Researcher: The target is a DUF4367 domain-containing protein from Selenomonas.

Target sequence: MKIRIPDWVIYLVILFITVMTMRDTYFYISPQAKQFESTIVDAYMEIPYPTGTVITGPFEIRRKAEHRWLFYRCKSLLTPVELTAFYDNYFQTLGAQKTVSHQTRTQRPPHPRTIVSTSYTYHTEDCVYYISFYKGDVFWTNIFISIRAAADNRLR

Starting nanobody, numbered sequentially: QVQLVETGGGLVQAGGSLRLSCAASGNLSEFAAVGWYRQAPGKQRELVAAIGFYGSTYYADSVQGRFTISRDNAKNAVYLQMNSLTPEDTAVYFCNAKLLIPGPDPEDSRYWGQGTQVTVSS

Computed backbone of the complex, before any changes:
Amino acid sequence: MKIRIPDWVIYLVILFITVMTMRDTYFYISPQAKQFESTIVDAYMEIPYPTGTVITGPFEIRRKAEHRWLFYRCKSLLTPVELTAFYDNYFQTLGAQKTVSHQTRTQRPPHPRTIVSTSYTYHTEDCVYYISFYKGDVFWTNIFISIRAAADNRLR
Amino acid sequence: QVQLVETGGGLVQAGGSLRLSCAASGNLSEFAAVGWYRQAPGKQRELVAAIGFYGSTYYADSVQGRFTISRDNAKNAVYLQMNSLTPEDTAVYFCNAKLLIPGPDPEDSRYWGQGTQVTVSS
């Protein structure tokens, strides 16, 4: 006993698989996503850091749908004020617009908890840079940097 | 101060392989990342591959699966293994290094090599 599948059912299945494959390919290999990733890696290669600063961790790329972010960490002997002055000067040469994106408060006794960070977002023509400064060991300021392409709309 | 020298370019038939080498005058442990860029005649420079201090890597989509970037601290060099070459890979290839600890000028944080020609014949 042999069951024959009608040709029109076979064609519908092939059409469905084709459409689903094209959709999946579009989301995973989108030309926009490829360009975003290239842009943020190139920005990482170009961004400077002042004397007294060392890159302490790898760059990592987060990929979510067509969106791309690059992260890395530094530490510096410079204060947050000095680091702000350095990056303000650098991003001014790129024509950047600066926004303040975060600020933290100190709690008083009897449960003292001090979380101090200074965060800035620099918007350039090509990229958006998020840079956060927070206190590390004794003389060190920790730096967190995140980069995304300016054209990378974050829909979620 | 830091000098980068690319070697290993040349003429190769399509489907062939080349291995580019980027040798530094300093120690590779001084670099946060090394990137390979290429520029074909009449085209803009493009980033092909990059390798970070802790071994993180990036590849352009056009070379993913065909090219492999690696670093060898003992030989103080960064390599780009290029397999399954096509005429579209023909370009001048440049290595670029980003220092872990910058020089006194922000422009001293990143160094370029002179480039090496790769030509892929059909």
């Amino acid at each position: 006993m042999k069951i024959r599948i009608p040709d029109w059912v076979i064609y519908l299945v092939i059409l469905f698989i084709t459409v689903m494959t094209m959709r999946d390919t579009y989301f995973y290999i989108s030309p926009q996503a490829k360009q975003f990733e290239s842009t943020i890696v190139d920005a990482y290669m170009e961004i400077p850091y002042p004397t007294g600063t060392v890159i302490t961790g790898p760059f990592e790329i987060r990929r979510k749908a067509e969106h791309r972010w690059l992260f890395y960490r530094c530490k510096s002997l410079l204060t947050p004020v000095e680091l702000t002055a350095f990056y303000d000067n650098y991003f001014q040469t790129l024509g950047a617009q600066k926004t303040v994106s975060h600020q933290t408060r100190t709690q008083r006794p009897p449960h003292p908890r001090t979380i101090v960070s200074t965060s800035y977002t620099y918007h350039t023509e090509d990229c958006v840079y998020y840079i956060s400064f927070y206190k590390g060991d004794v003389f060190w300021t920790n730096i967190f940097i995140s980069i995304r392409a300016a054209a990378d709309n974050r829909l979620r | 101060q830091v000098q980068l020298v690319e070697t290993g370019g040349g003429l190769v038939q399509a489907g062939g392989s080349l291995r580019l080498s980027c040798a530094a005058s300093g120690n590779l442990s001084e670099f946060a990342a090394v990137g390979w860029y290429r520029q074909a005649p009449g085209k803009q420079r493009e980033l092909v591959a990059a390798i970070g201090f802790y071994g993180s890597t990036y590849y352009a989509d056009s070379v993913q699966g065909r090219f492999t970037i690696s670093r060898d601290n003992a030989k103080n060099a960064v390599y780009l293994q290029m397999n399954s070459l096509t005429p579209e890979d023909t370009a001048v290839y440049f290595c670029n290094a980003k220092l872990l600890i910058p020089g006194p000028d922000p422009e001293d944080s990143r160094y370029w090599g002179q480039g090496t020609q790769v030509t892929v014949s059909s």

Modeller: All structures and outcomes here are computed, not measured by experiment.

Researcher: The binder's G103, in CDR3, makes a backbone hydrogen bond to target T51. Does G103D undermine what the starting design does well?

Modeller: Yes, predicted binding weakens, and no reliable pose emerges. The loop may need glycine's flexibility here. The starting design remains the current lead.

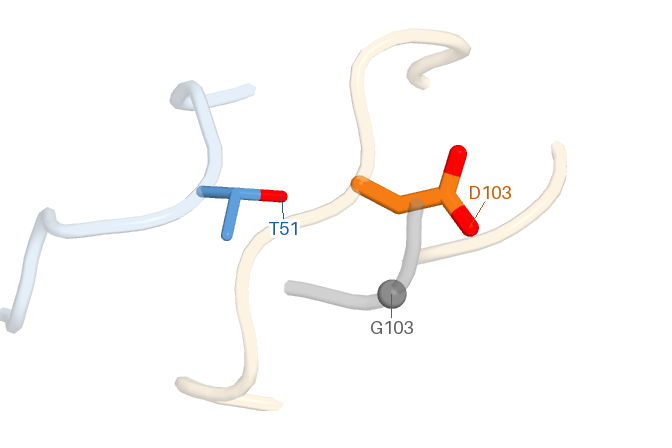
G103D overlaid on the earlier pose near target T51, with the old side chain gray, the new one orange and target residues blue. Each close-up shows one of several predicted models, with close polar atoms joined by dashes; the text follows the consensus of the predictions, so the two can differ.

Researcher: Binder G35 grazes target M45, while binder Y54 lies against target T56, G57 and P58, hydrogen-bonding to T56's backbone. Is G35M with Y54I likely to strengthen binding?

Modeller: No, it probably weakens it greatly, and the placement becomes uncertain. Methionine may crowd the interface, or isoleucine may poorly replace the flat ring; this mutant cannot separate the two.

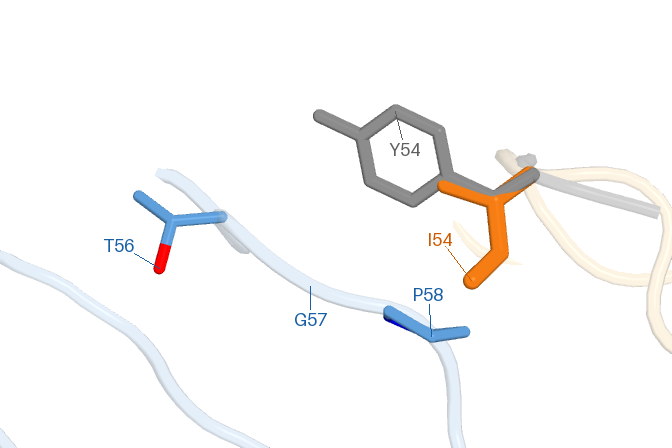
Y54I overlaid on the earlier pose beside target T56, G57 and P58.

Researcher: Binder S56 contacts target F59 and hydrogen-bonds to its backbone, and binder P104 brushes target T51. How does S56R with P104G look?

Modeller: Poor; predicted binding deteriorates, with no dependable pose. Arginine may fit badly, or losing proline may loosen CDR3.

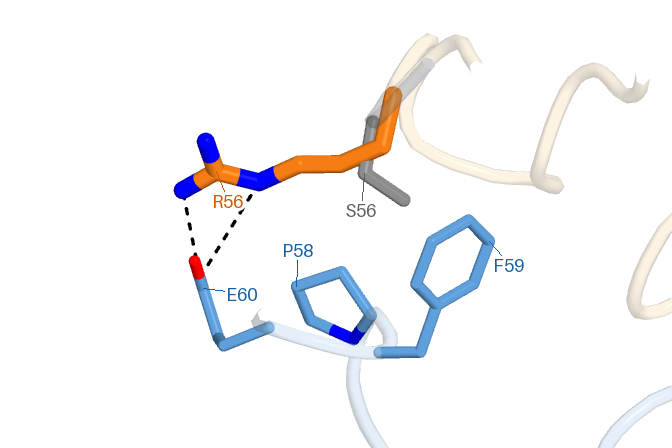
S56R near target P58, F59 and E60.

Researcher: Binder K98, in CDR3, touches target Y44, M45 and Y49 and hydrogen-bonds to the backbones of Y44 and I47. Is K98N a neutral change?

Modeller: No, it's predicted to be beneficial, and becomes the current lead. Asparagine hydrogen-bonds to the backbones of target M45 and I47 and still rests on M45. A short, neutral amide may suit this backbone without burying a charge. Binder Y54 also gains target I55, and binder P106 gains target Y90, although CDR3 loses contacts with target Y49, T51 and V54.

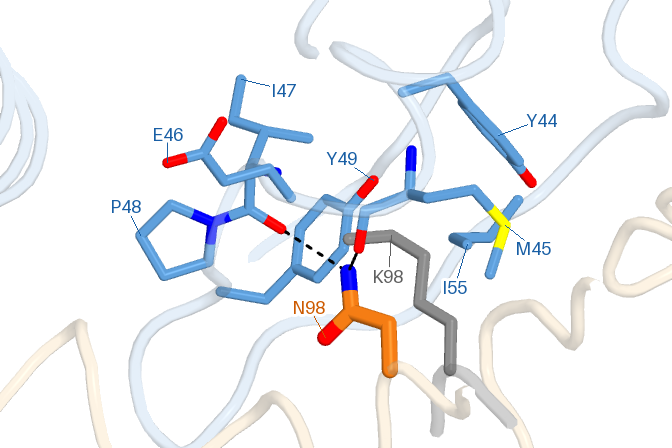
K98N beside target Y44 through Y49 and I55.

Researcher: Binder T57 and S109 only skim target F59 and P48, respectively. How do T57L and S109M together affect recognition?

Modeller: Predicted recognition suffers badly, and no convincing complex forms. Such slight original contacts don't explain why, or which substitution is responsible.

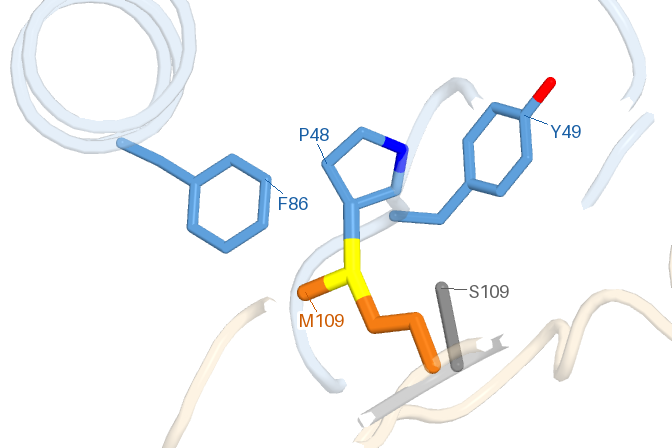
S109M near target P48, Y49 and F86.

Researcher: Binder Y58, in CDR2, lies against target E37, S38 and V41. Does Y58R undermine the current lead?

Modeller: Yes, severely in the prediction, leaving no trustworthy pose. Arginine might pair with target E37, but covering this helix, including hydrophobic V41, apparently suits an aromatic ring better.

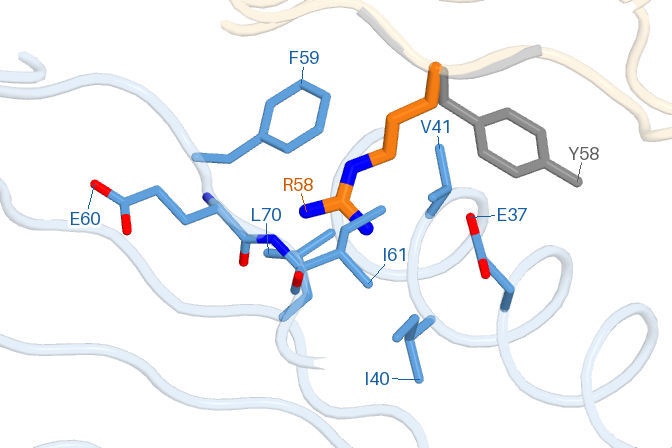
Y58R overlaid on the earlier pose among target E37, I40, V41, F59, E60, I61 and L70.

Researcher: Binder S56 still meets target F59 and its backbone. Is S56E likely to strengthen binding?

Modeller: Yes, the predicted gain is large, and this becomes the current lead. Glutamate keeps the backbone hydrogen bond and adds packing against target P58. That extra contact may help, but length alone seems insufficient, since the mutant containing arginine here fared worse, albeit with a second substitution. No salt bridge appears at this position to explain the gain.

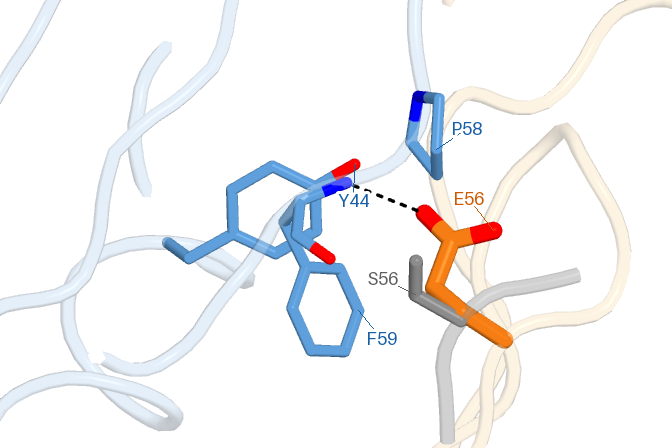
S56E near target Y44, P58 and F59.

Researcher: Binder L100, in CDR3, nestles against target Y49 and I55. How does L100W look?

Modeller: Very poor; predicted binding falls sharply. Tryptophan keeps target Y49 but trades I55 for V54. The site probably fits leucine's size and shape, and added packing elsewhere, on target S38 and D42, doesn't compensate.

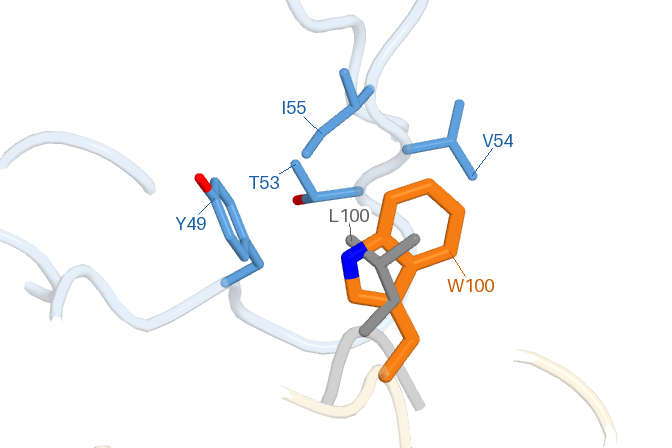
L100W among target Y49, T53, V54 and I55.

Researcher: In the current lead, binder A32 in CDR1 touches target Y49 and makes a backbone hydrogen bond to target Y44. Is A32T neutral?

Modeller: No, it's predicted to be highly detrimental. Threonine contacts target I55 but loses both original interactions. Its branched side chain may stop the backbone from approaching closely.

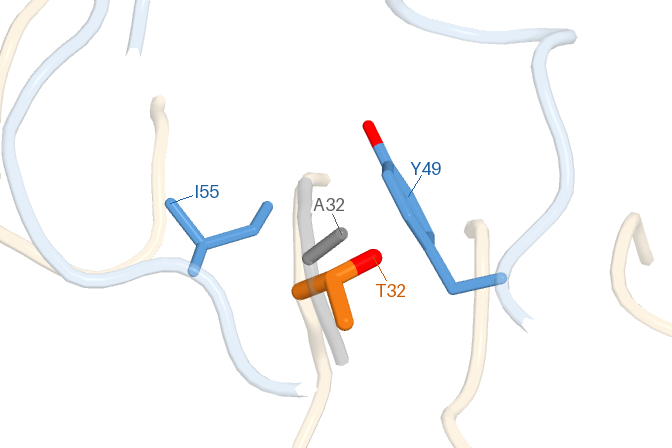
A32T near target Y49 and I55.

Researcher: Binder A32 has those same contacts, and binder Y54 covers target I55 through P58, hydrogen-bonding to the backbones of I55 and T56. What does A32L with Y54F do to recognition?

Modeller: Predicted recognition suffers greatly, with no settled pose. Leucine may be too large, consistent with A32T, and phenylalanine lacks tyrosine's hydrogen-bonding hydroxyl. Either could be responsible.

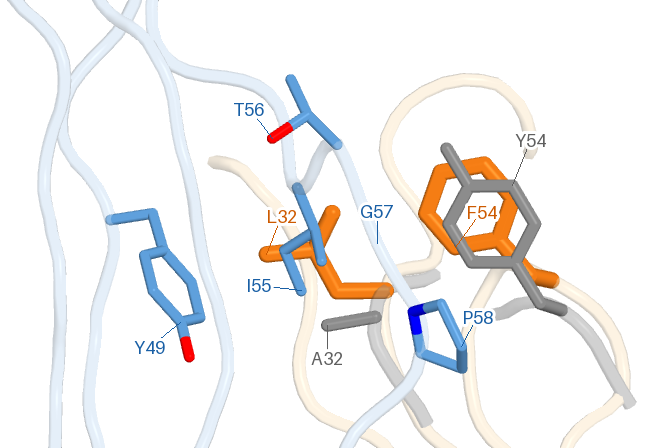
Y54F and A32L near target Y49 and I55 through P58.

Researcher: Binder A33 sits against target Y44 and M45, and binder S109 lightly touches target P48. Does A33R with S109M undermine the current lead?

Modeller: Yes, predicted binding is much weaker. Arginine touches target Y44, M45, Y49 and I55 and hydrogen-bonds to Y49 and the backbones of Y44 and I47, while methionine finds no lasting partner. But the pose shifts: binder A32 loses target Y49, and binder Y54 loses target I55. Arginine may gain contacts by displacing its neighbours, though S109M remains a suspect too.

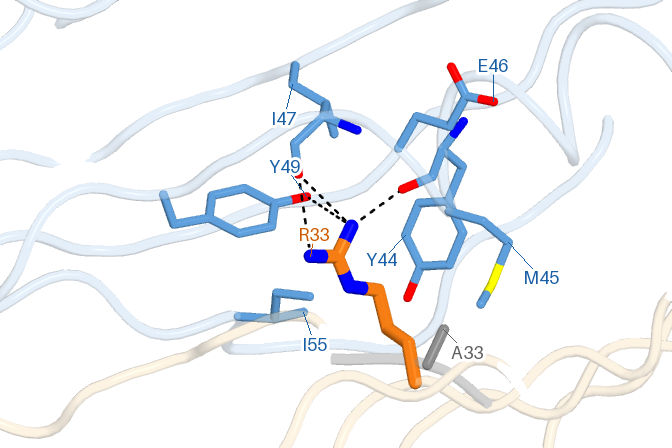
A33R among target Y44 through I47, Y49 and I55.

Researcher: Binder G52 grazes target F59, and binder N98 hydrogen-bonds to the backbones of target M45 and I47. Is G52Y with N98G likely to strengthen binding?

Modeller: No, it probably weakens it drastically, and the pose is unresolved. Tyrosine may lack room, while glycine removes the amide; their effects cannot be separated.

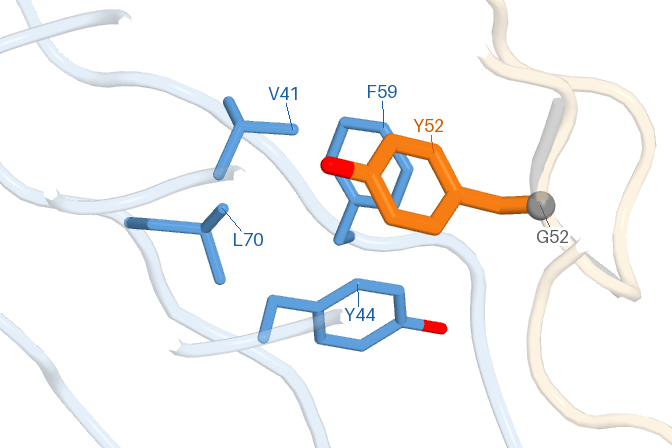
G52Y overlaid on the earlier pose near target V41, Y44, F59 and L70.

Researcher: Binder I101 and D105, in CDR3, have no persistent target contact in the current lead. How does I101A with D105T look?

Modeller: Promising: predicted binding improves, making this the current lead. Alanine touches target T51 and forms a backbone-to-backbone hydrogen bond with target Y49, and binder Y37 gains packing on target D42. Threonine still has no steady partner. The smaller alanine may let the loop settle closer, but D105T could contribute indirectly.

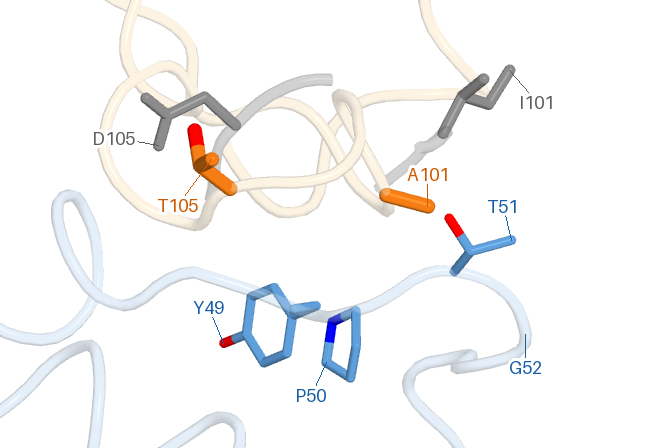
I101A and D105T near target Y49, P50, T51 and G52.

Researcher: Binder G35 only brushes target M45. Is G35Y neutral?

Modeller: No, it's expected to be very detrimental, and no credible pose remains. Together with the mutant containing G35M, this suggests there is little room for a large side chain.

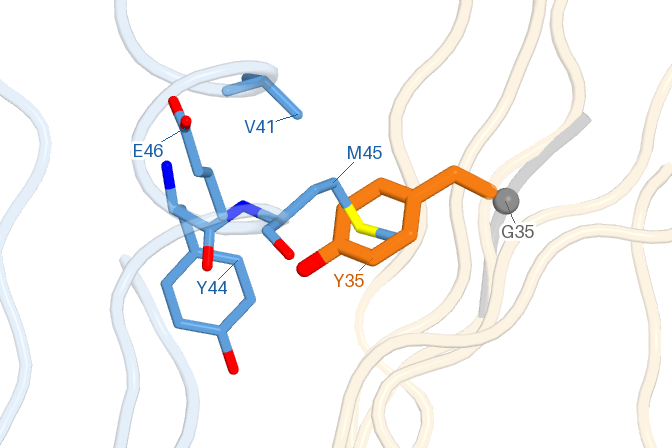
G35Y overlaid on the earlier pose near target V41, Y44, M45 and E46.

Researcher: Binder T57 makes only glancing contact with target F59. How does T57S affect recognition?

Modeller: Predicted recognition looks essentially the same, so the current lead stays. Serine skims F59 too, suggesting threonine's methyl group matters little. Binder Y37 and A101 lose packing on target D42 and T51, respectively, without evident cost.

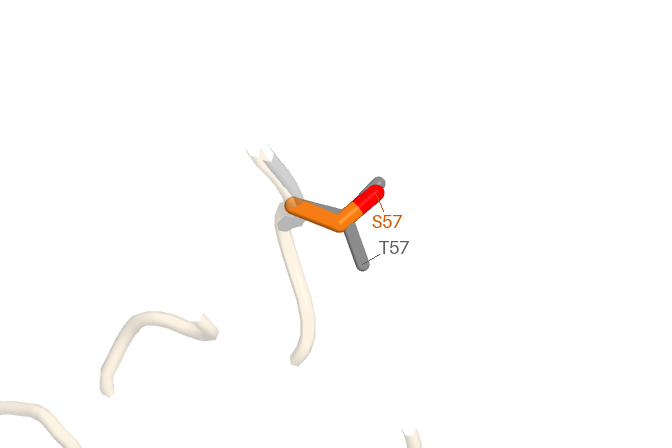
T57S, with no target residue close enough to be drawn.

Researcher: Which design is best overall?

Modeller: The one carrying S56E, K98N, I101A and D105T. It has a confidently modelled interface and is predicted to bind far better than the start.

Its sequence: QVQLVETGGGLVQAGGSLRLSCAASGNLSEFAAVGWYRQAPGKQRELVAAIGFYGETYYADSVQGRFTISRDNAKNAVYLQMNSLTPEDTAVYFCNANLLAPGPTPEDSRYWGQGTQVTVSS

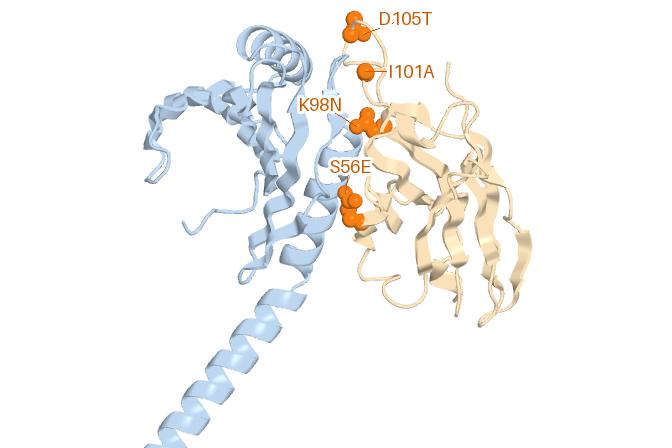
The final complex, with the target pale blue, the binder pale orange and side chains that differ from the start as orange spheres.

Researcher: What does this target want from a binder?

Modeller: The predictions favor hydrogen bonds to its exposed backbone, supported by snug packing. That means binder N98's short amide against target M45 and I47, glutamate at binder 56 against target P58 and F59, and probably tyrosine at binder 54 along target I55 through P58. Binder Y58's ring covers target V41, and binder L100 fits against target Y49 and I55. Alanine at binder 101 with threonine at 105 is favored as a pair.

Salt bridges from binder D61 to target K34 and binder R110 to target D42 also appear, as does binder P106 packing on target P48, F86 and Y90, but no mutant tests those residues.

The predictions favor keeping binder 32 and 35 small and glycine at 103, and probably small residues at 33 and 52, where the evidence comes only from paired substitutions. They disfavor arginine at binder 58, tryptophan at 100, and added bulk that gains contacts at the expense of the existing fit.